The site on this ester cyclase from Chitinophaga poses a problem of mixed chemistry. Helices lie beside strands, and nonpolar side chains are interspersed with charged ones, amides and backbone groups. A binder must cover the greasy parts while finding partners for any polar groups that it takes away from water.

Target sequence: MQPTDKIALARNYMAVWNAGQDNRLDTYAHPNISIYYSHYPQAYEGLESCRQMLLATYSFFPDLKIELLNIIPADSAVTVYWEYTGTHKAGNLFGKTATGKTVQVKGMTVLEIDGERVIKEYGVVDNLAVLTGIGALQV

The binder is a nanobody, with this starting sequence: QVQLVESGGGLVQSGDSLRLSCTASGRILSKYIVGWYRQAPGKRRELVADITRLDQTVYADSVKGRFTISRDNTKDTVYLQMNSLKPEDTAVYYCNAYSLGRGADYWGKGTQVTVSS

Here is the predicted structure of the unmutated complex.
């Protein structure tokens, strides 16, 4: 893929995080997709597992909005610098349930590409911003 | 609704330069990823260059080294400097402003660039 095709794929794939139940994960992800962030106990493997994780995320933050700040293509991958906002309305996050707090959180993601699809998503989230934003950590 | 206005197209000879401008009102383009696309007759629209909110740039291989995308925050304008133009650069050039968080994907009406041999 040209660098510009990788940009288009990254934009379309990352939109799954904003799309709720209408996400197009299986359109832009390889069937063997693996999603891992460094605070996960293990990666989510395959379309069904990753879809269930996305649905759980939507339920925690029904108003989740991710914005793309920078998109940096490489040979077989794209690095994305992003920011999300969301209100913690459901679920247990770091020991807190439905705090009603709104968070603004930055992170970095690498998307590995196989053919015209994302096969691996991994990255880091600024979870200090999440912890302090929902009241799970006082500093 | 954001309106984007392209300007700077025209008829030029091979080896010439042109500078395209994409302007919006209200100092809003700094909040978007802005791209220049082009479409030649019978071809799909292709991304030529973009510039992110952090001024990171990406170019199509066919224009790398010849074209430069840039932003002027004081004029709410994004430019495409096109040097060493070739007949294969002939197309309608479109400006695109994109924001995933805003659900925004705005397009201008385009400006024609024609490069004769």
């Amino acid at each position: 893929m040209q660098p510009t095709d990788k940009i288009a794929l990254a934009r379309n794939y990352m939109a799954v995080w904003n799309a709720g139940q209408d996400n197009r994960l299986d359109t832009y992800a390889h069937p063997n997709i693996s999603i891992y962030y460094s605070h996960y106990p293990q990666a989510y493997e395959g379309l069904e597992s990753c879809r269930q994780m996305l649905l759980a995320t939507y339920s925690f933050f029904p108003d989740l909005k991710i914005e793309l700040l920078n998109i940096i293509p490489a040979d077989s991958a794209v690095t994305v610098y992003w920011e999300y906002t969301g209100t913690h309305k459901a679920g247990n996050l770091f020991g807190k349930t439905a705090t009603g707090k709104t968070v603004q959180v930055k992170g970095m993601t690498v998307l590995e590409i196989d053919g015209e699809r994302v096969i691996k998503e991994y990255g880091v989230v600024d979870n200090l911003a999440v912890l302090t934003g929902i009241g799970a950590l006082q500093v | 609704q954001v309106q984007l206005v392209e300007s700077g197209g025209g008829l030029v000879q091979s080896g010439d330069s042109l500078r395209l401008s994409c302007t919006a009102s209200g100092r809003i383009l700094s909040k978007y990823i802005v791209g220049w696309y082009r479409q030649a007759p019978g071809k799909r629209r292709e991304l030529v260059a973009d510039i992110t909110r952090l001024d990171q740039t990406v170019y199509a291989d066919s224009v790398k080294g010849r074209f430069t995308i840039s932003r002027d925050n004081t004029k709410d304008t994004v430019y495409l400097q096109m040097n060493s133009l070739k007949p294969e650069d002939t197309a309608v050039y479109y400006c695109n402003a994109y924001s995933l968080g805003r659900g925004a994907d705005y397009w201008g009406k385009g400006t024609q660039v024609t490069v004769s041999s």

All structures and binding effects described here are computed, and none is an experimental finding. Residues are numbered sequentially along each chain, not by an antibody convention.

In the starting model, the nanobody's CDR3 loop reaches from the target's helical R11 to the strand bearing E67. CDR2 lies against target L69 and N70, while framework residues Y37 and L47 meet target R11 and T4. Each mutant is made from the running best, initially this design, and compared with it.

## Mutant 1: Y98→D

The Y98→D variant is predicted to bind the target far worse. In CDR3, Y98 packs against target R11. Aspartate offers the arginine an opposite charge, but it is short and has no ring, and the model cannot place the mutant with confidence. A broad surface may matter more here than charge. The mutation is dropped.

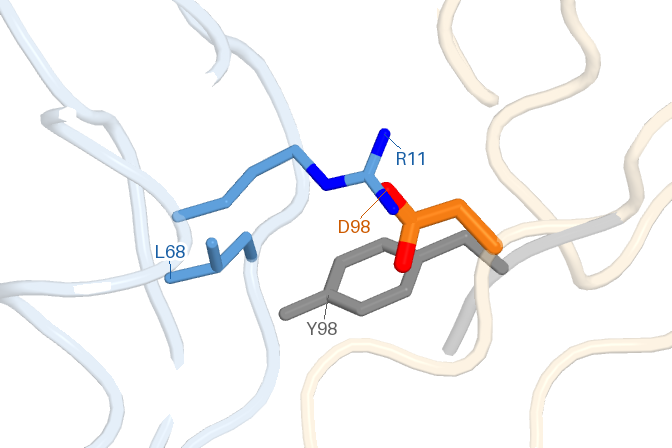
Y98→D laid onto the earlier pose near target R11 and L68, with the old side chain gray, the new one orange and target residues blue. Each close-up shows one of several predicted models, with close polar atoms joined by dashes; some don't hold up in repeat predictions, and the text doesn't count them.

## Mutant 2: L100→F

With L100→F, the binder is expected to bind much less avidly. L100, also in CDR3, nestles among target M14, A15, N18, I66 and L68, and its backbone hydrogen-bonds to N18 and E67. Phenylalanine yields no reliable pose. It preserves the nonpolar character, so its wide, rigid ring is the likely difficulty. Leucine stays.

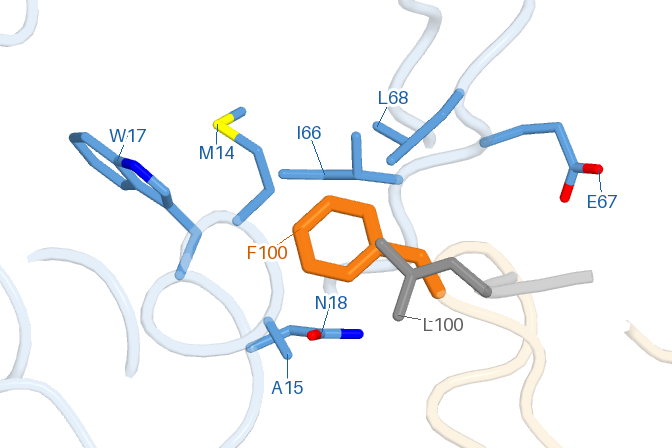
L100→F beside target M14, A15, W17, N18, I66, E67 and L68.

## Mutant 3: T52→S/S99→W

For T52→S/S99→W, predicted affinity falls far below that of the running best. T52 in CDR2 packs on target N70 and hydrogen-bonds to it, while S99 in CDR3 hydrogen-bonds to target E67. One mutation removes a methyl group and the other replaces a small hydroxyl with a bulky ring. The resulting pose is uncertain, and the blame cannot be apportioned. Neither is kept.

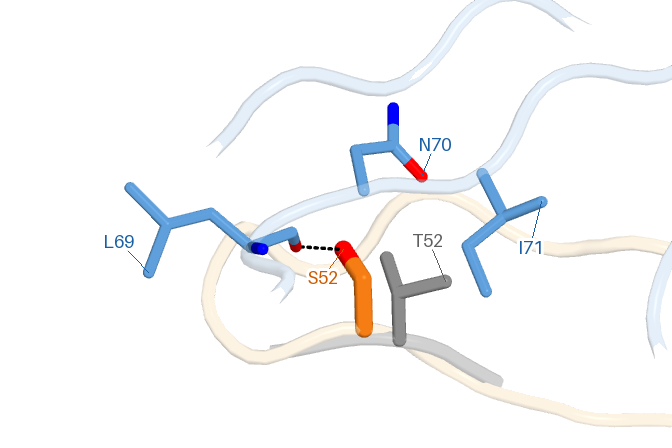
T52→S beside target L69, N70 and I71.

## Mutant 4: R102→Y

Applied to this binder, R102→Y is predicted to be detrimental. R102 in CDR3 forms a salt bridge with target E67, which the neutral tyrosine only grazes. The salt bridge from binder R53 to the same glutamate also disappears, suggesting that the contacts around E67 depend on one another. Arginine is retained.

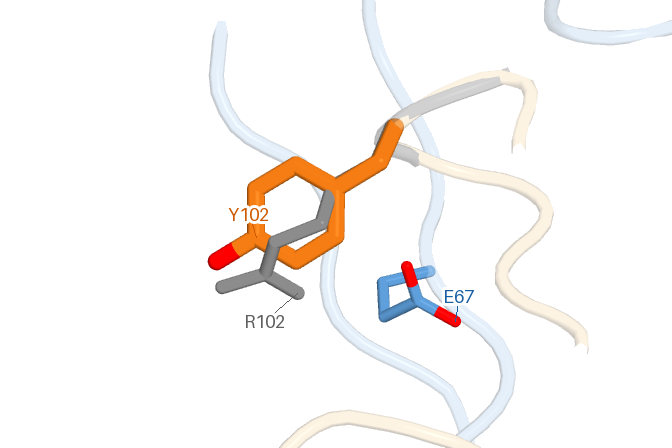
R102→Y beside target E67.

## Mutant 5: Y98→H

Y98→H is a probable impairment, and a large one. Histidine keeps an aromatic ring where the binder's tyrosine lies against target R11, yet no dependable pose emerges. Its ring is smaller and more polar, so aromaticity alone appears insufficient. The running best is unchanged.

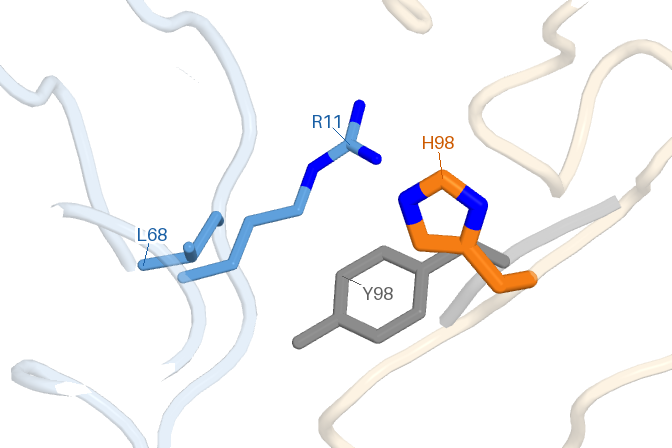
Y98→H beside target R11 and L68.

## Mutant 6: D50→S/L54→A

The computed verdict on D50→S/L54→A is that binding is greatly worsened. Both positions are in CDR2, where D50 only brushes target I7 but L54 packs against L69, N70 and Y81. The mutant's placement is unresolved. Losing the leucine's nonpolar surface is a plausible cause, although the pair does not isolate it. Both mutations are discarded.

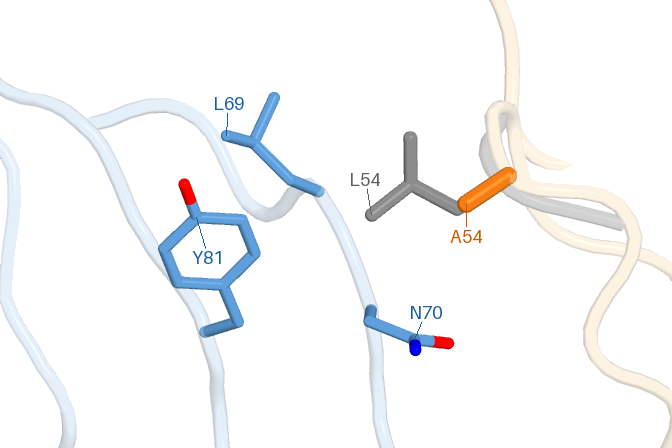
L54→A laid onto the earlier pose near target L69, N70 and Y81.

## Mutant 7: S99→A

The S99→A variant binds the target worse in the model. Without the hydroxyl, the hydrogen bond to target E67 is gone and alanine makes only slight contact. Binder R53 and R102 both lose their salt bridges to E67, and the L100 backbone loses its bond to target N18. The serine seems to organize its neighbors, and it remains in place.

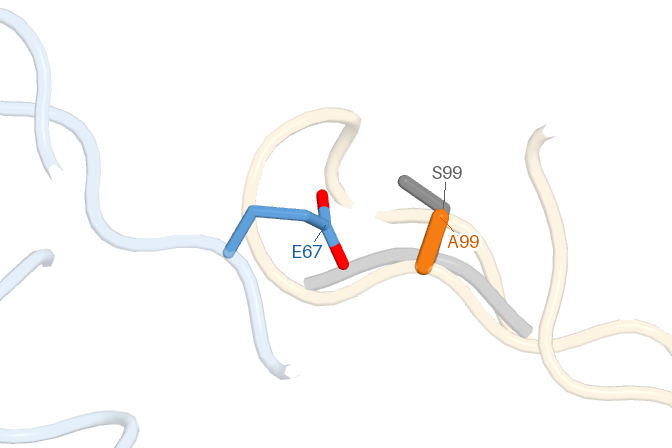
S99→A beside target E67.

## Mutant 8: N96→K

With N96→K, the binder is expected to hold the target far less tightly. N96, at the base of CDR3, scarcely meets target R11, but the lysine mutant has no credible pose. A positive charge near the arginine may be repelled, or the longer chain may disturb the loop. Asparagine is kept.

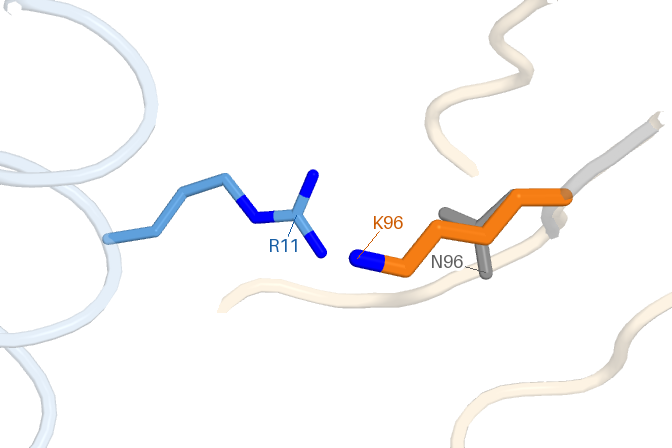
N96→K laid onto the earlier pose near target R11.

## Mutant 9: S99→N

Predicted affinity decreases with S99→N. Asparagine can donate hydrogen bonds, yet it fails to reproduce the serine's bond to target E67 and hardly contacts that residue. The binder's L100 backbone bond and R102 salt bridge to E67 are lost too. Taken with the alanine result, this suggests a need for a donor of serine's particular reach. The mutation is not adopted.

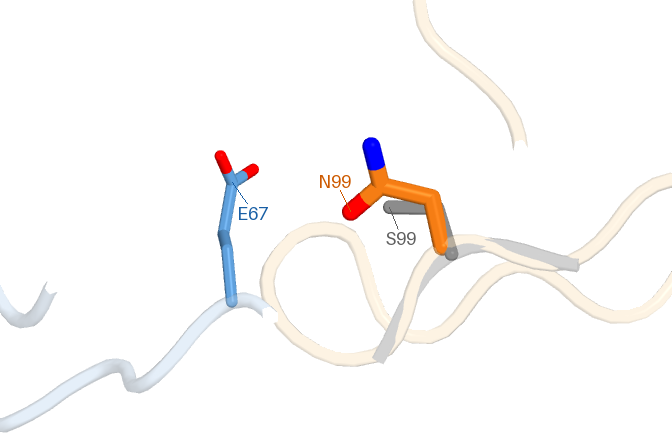
S99→N beside target E67.

## Mutant 10: D105→G

D105→G is predicted to be severely detrimental. This CDR3 aspartate makes only marginal contact with target R11, yet with glycine the model finds no convincing arrangement. The contacts do not explain so large an effect; lost charge attraction and a floppier loop are both possible. Aspartate stays.

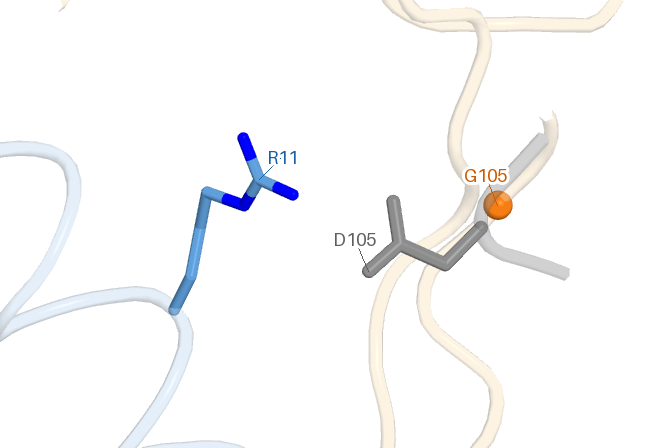
D105→G laid onto the earlier pose near target R11.

## Mutant 11: I33→V/Y98→F

I33→V/Y98→F probably impairs binding a great deal. Phenylalanine still packs on target R11, as the tyrosine does. In CDR1, I33 lightly touches target L68 and I71, whereas valine reaches only L68. These small differences hardly account for the result, which could stem from the missing hydroxyl, the shorter aliphatic chain or both. Neither mutation goes forward.

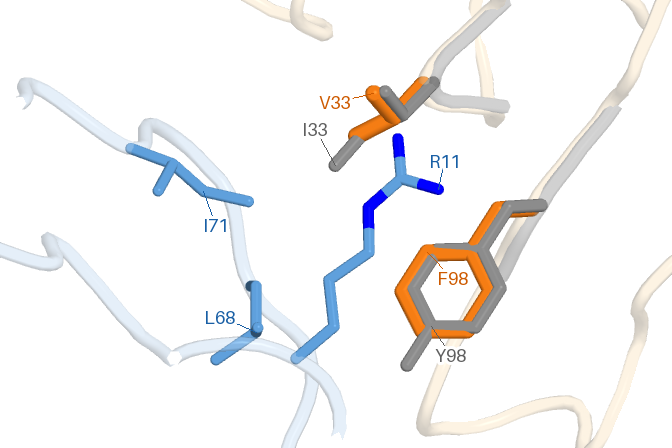
Y98→F and I33→V beside target R11, L68 and I71.

## Mutant 12: Y98→M

For Y98→M, the model's verdict is much weaker binding. Methionine is nonpolar and fairly long, but it lacks the flat face that tyrosine can present to target R11, and the complex cannot be modelled confidently. Hydrophobicity alone seems a poor substitute. The running best stands.

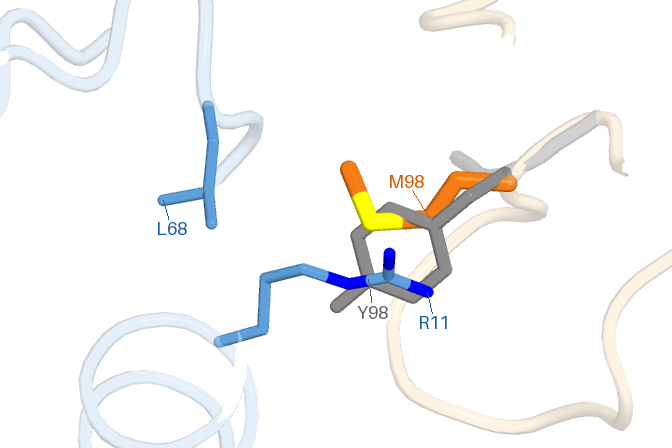
Y98→M laid onto the earlier pose near target R11 and L68.

## Mutant 13: Y98→D/D105→Y

The Y98→D/D105→Y variant is predicted to bind far worse. It swaps the ring that packs on target R11 with the carboxylate that lies at that residue's fringe, and no trustworthy pose results. Since Y98→D alone fares badly too, the most one can say is that tyrosine at 105 does not rescue it. The swap is set aside.

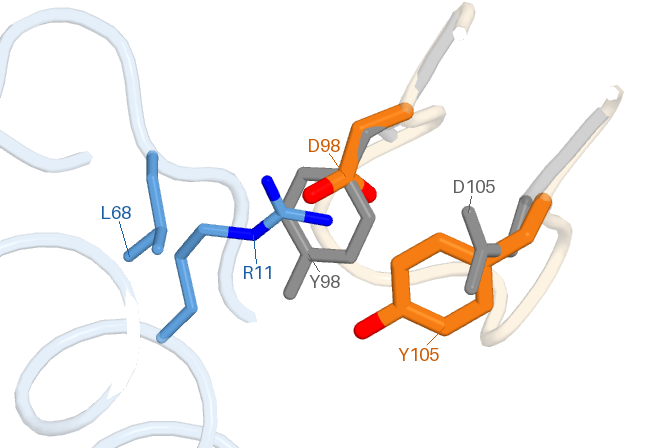
Y98→D and D105→Y laid onto the earlier pose near target R11 and L68.

## Mutant 14: L100→T

With L100→T, binding is expected to be much less avid. Threonine is shorter than leucine, branches next to the backbone and brings a hydroxyl to the largely nonpolar patch around target M14, I66 and L68. The pose is again uncertain. Where phenylalanine may be too broad, threonine may be too short and polar, and leucine remains.

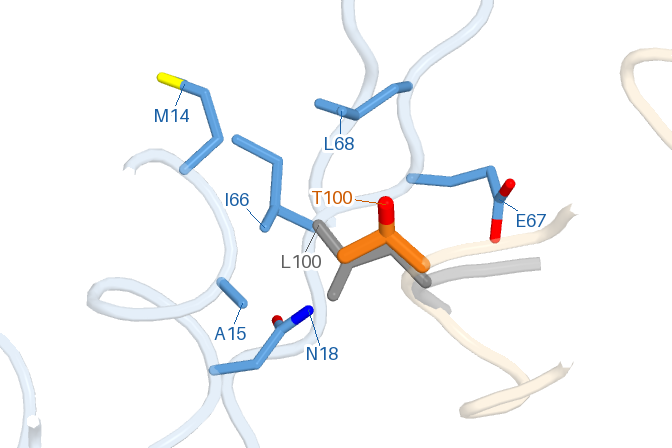
L100→T beside target M14, A15, N18, I66, E67 and L68.

## Mutant 15: Y98→W

Y98→W raises predicted affinity above that of the running best. Tryptophan keeps the packing on target R11 and extends it to L68. Elsewhere, binder I33 now packs on target I71, and the backbone of framework D61 hydrogen-bonds to target Q2. An indole can lie along an arginine while reaching a nonpolar neighbor, and a preference for a large, flat side chain fits the poor showing of the smaller replacements. This mutant becomes the running best.

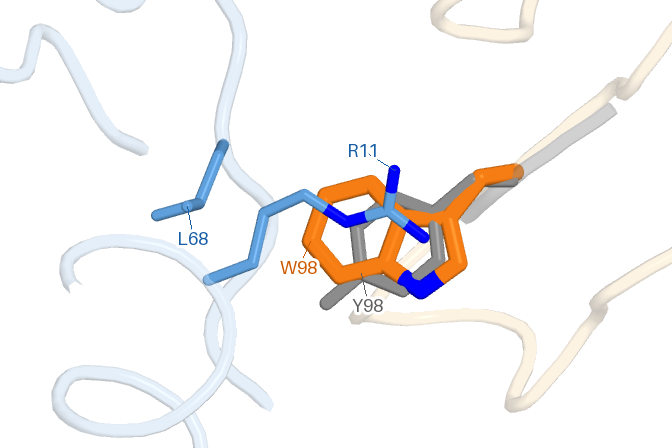
Y98→W beside target R11 and L68.

## Mutant 16: Q56→I/G101→I

Applied to the W98 design, Q56→I/G101→I is predicted to be highly detrimental. Q56 in CDR2 packs on target N70 and I72. G101 in CDR3 hydrogen-bonds through its backbone to the backbone of target I66 and also to E67. The double mutant cannot be placed reliably. A branched side chain could obstruct the close approach that glycine allows, but the change at 56 may contribute as well. Both are dropped.

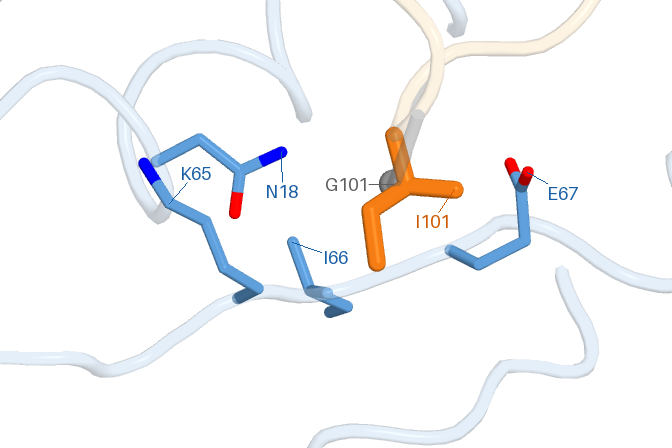
G101→I beside target N18, K65, I66 and E67.

## Mutant 17: T52→H

T52→H is a probable improvement. Histidine gives up the threonine's hydrogen bond to target N70, but packs on both N70 and I71 and hydrogen-bonds to the I71 backbone. The rest of CDR2 engages more closely: the L54 backbone bonds to the backbone of target L69, and both L54 and Q56 make backbone bonds to N70.

In exchange, target E67 loses its bond from the binder's L100 backbone and its salt bridge with R102. The better fit along the strand apparently outweighs these losses, so that salt bridge is not indispensable. H52 joins W98 in the running best.

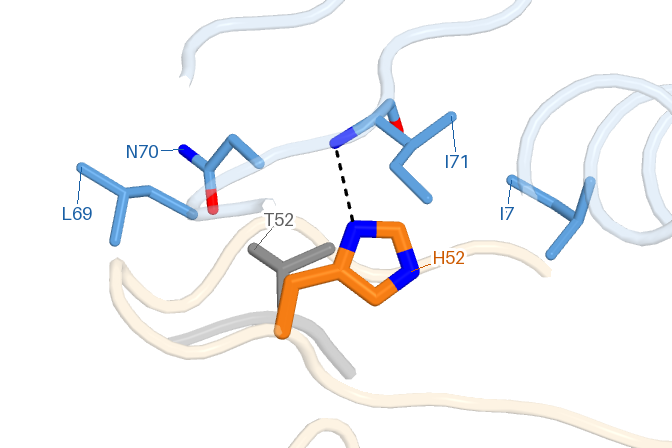
T52→H beside target I7, L69, N70 and I71.

## Mutant 18: Y59→S/L100→M

The computed verdict on Y59→S/L100→M is improved binding. At position 59 in CDR2, serine skims target P3 and T4 just as tyrosine does. Methionine packs on the same target residues as leucine, namely M14, A15, N18, I66 and L68, though the backbone bond to N18 is lost. Its flexible, unbranched chain may settle into this patch more easily than phenylalanine or threonine. The contacts show no clear source for the gain, however, and neither mutation can be credited alone. Both are carried forward.

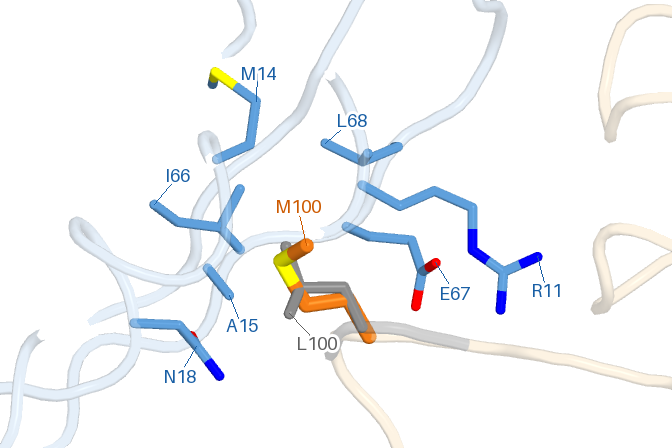
L100→M beside target R11, M14, A15, N18, I66, E67 and L68.

## The resulting design

The best design overall carries T52→H/Y59→S/Y98→W/L100→M. It is predicted to bind far better than the starting nanobody, and its interface is modelled with confidence.

Final sequence: QVQLVESGGGLVQSGDSLRLSCTASGRILSKYIVGWYRQAPGKRRELVADIHRLDQTVSADSVKGRFTISRDNTKDTVYLQMNSLKPEDTAVYYCNAWSMGRGADYWGKGTQVTVSS

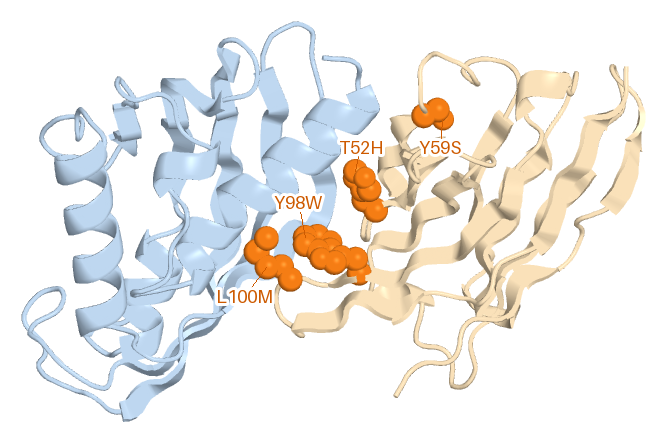
The whole final complex, with the target pale blue, the binder pale orange and side chains that differ from the start as orange spheres.

## What this target wants

The predictions favor a CDR3 that meets each part of the site with a distinct shape. Binder position 98 does best with tryptophan, whose broad ring spans target R11 and L68. Position 100 suits a flexible nonpolar chain, leucine or methionine, against target M14, A15, N18, I66 and L68. Serine at 99 supplies a short hydrogen-bond donor for target E67, and glycine at 101 lets the binder's backbone approach that of I66.

In CDR2, they favor histidine at 52, which reaches the backbone of target I71, accompanied by backbone bonds from binder R53, L54 and Q56 to target L69 and N70. L54 also provides nonpolar cover for target L69 and Y81. Binder Y37, L47, V58 and D61 complete the modelled interface, though none is tested by mutation.

The predictions disfavor smaller side chains at 98, phenylalanine or threonine at 100, replacement of the serine at 99, and tyrosine at 102. They also warn against lysine at 96 and glycine at 105, two positions that make little contact with the target yet appear sensitive to change.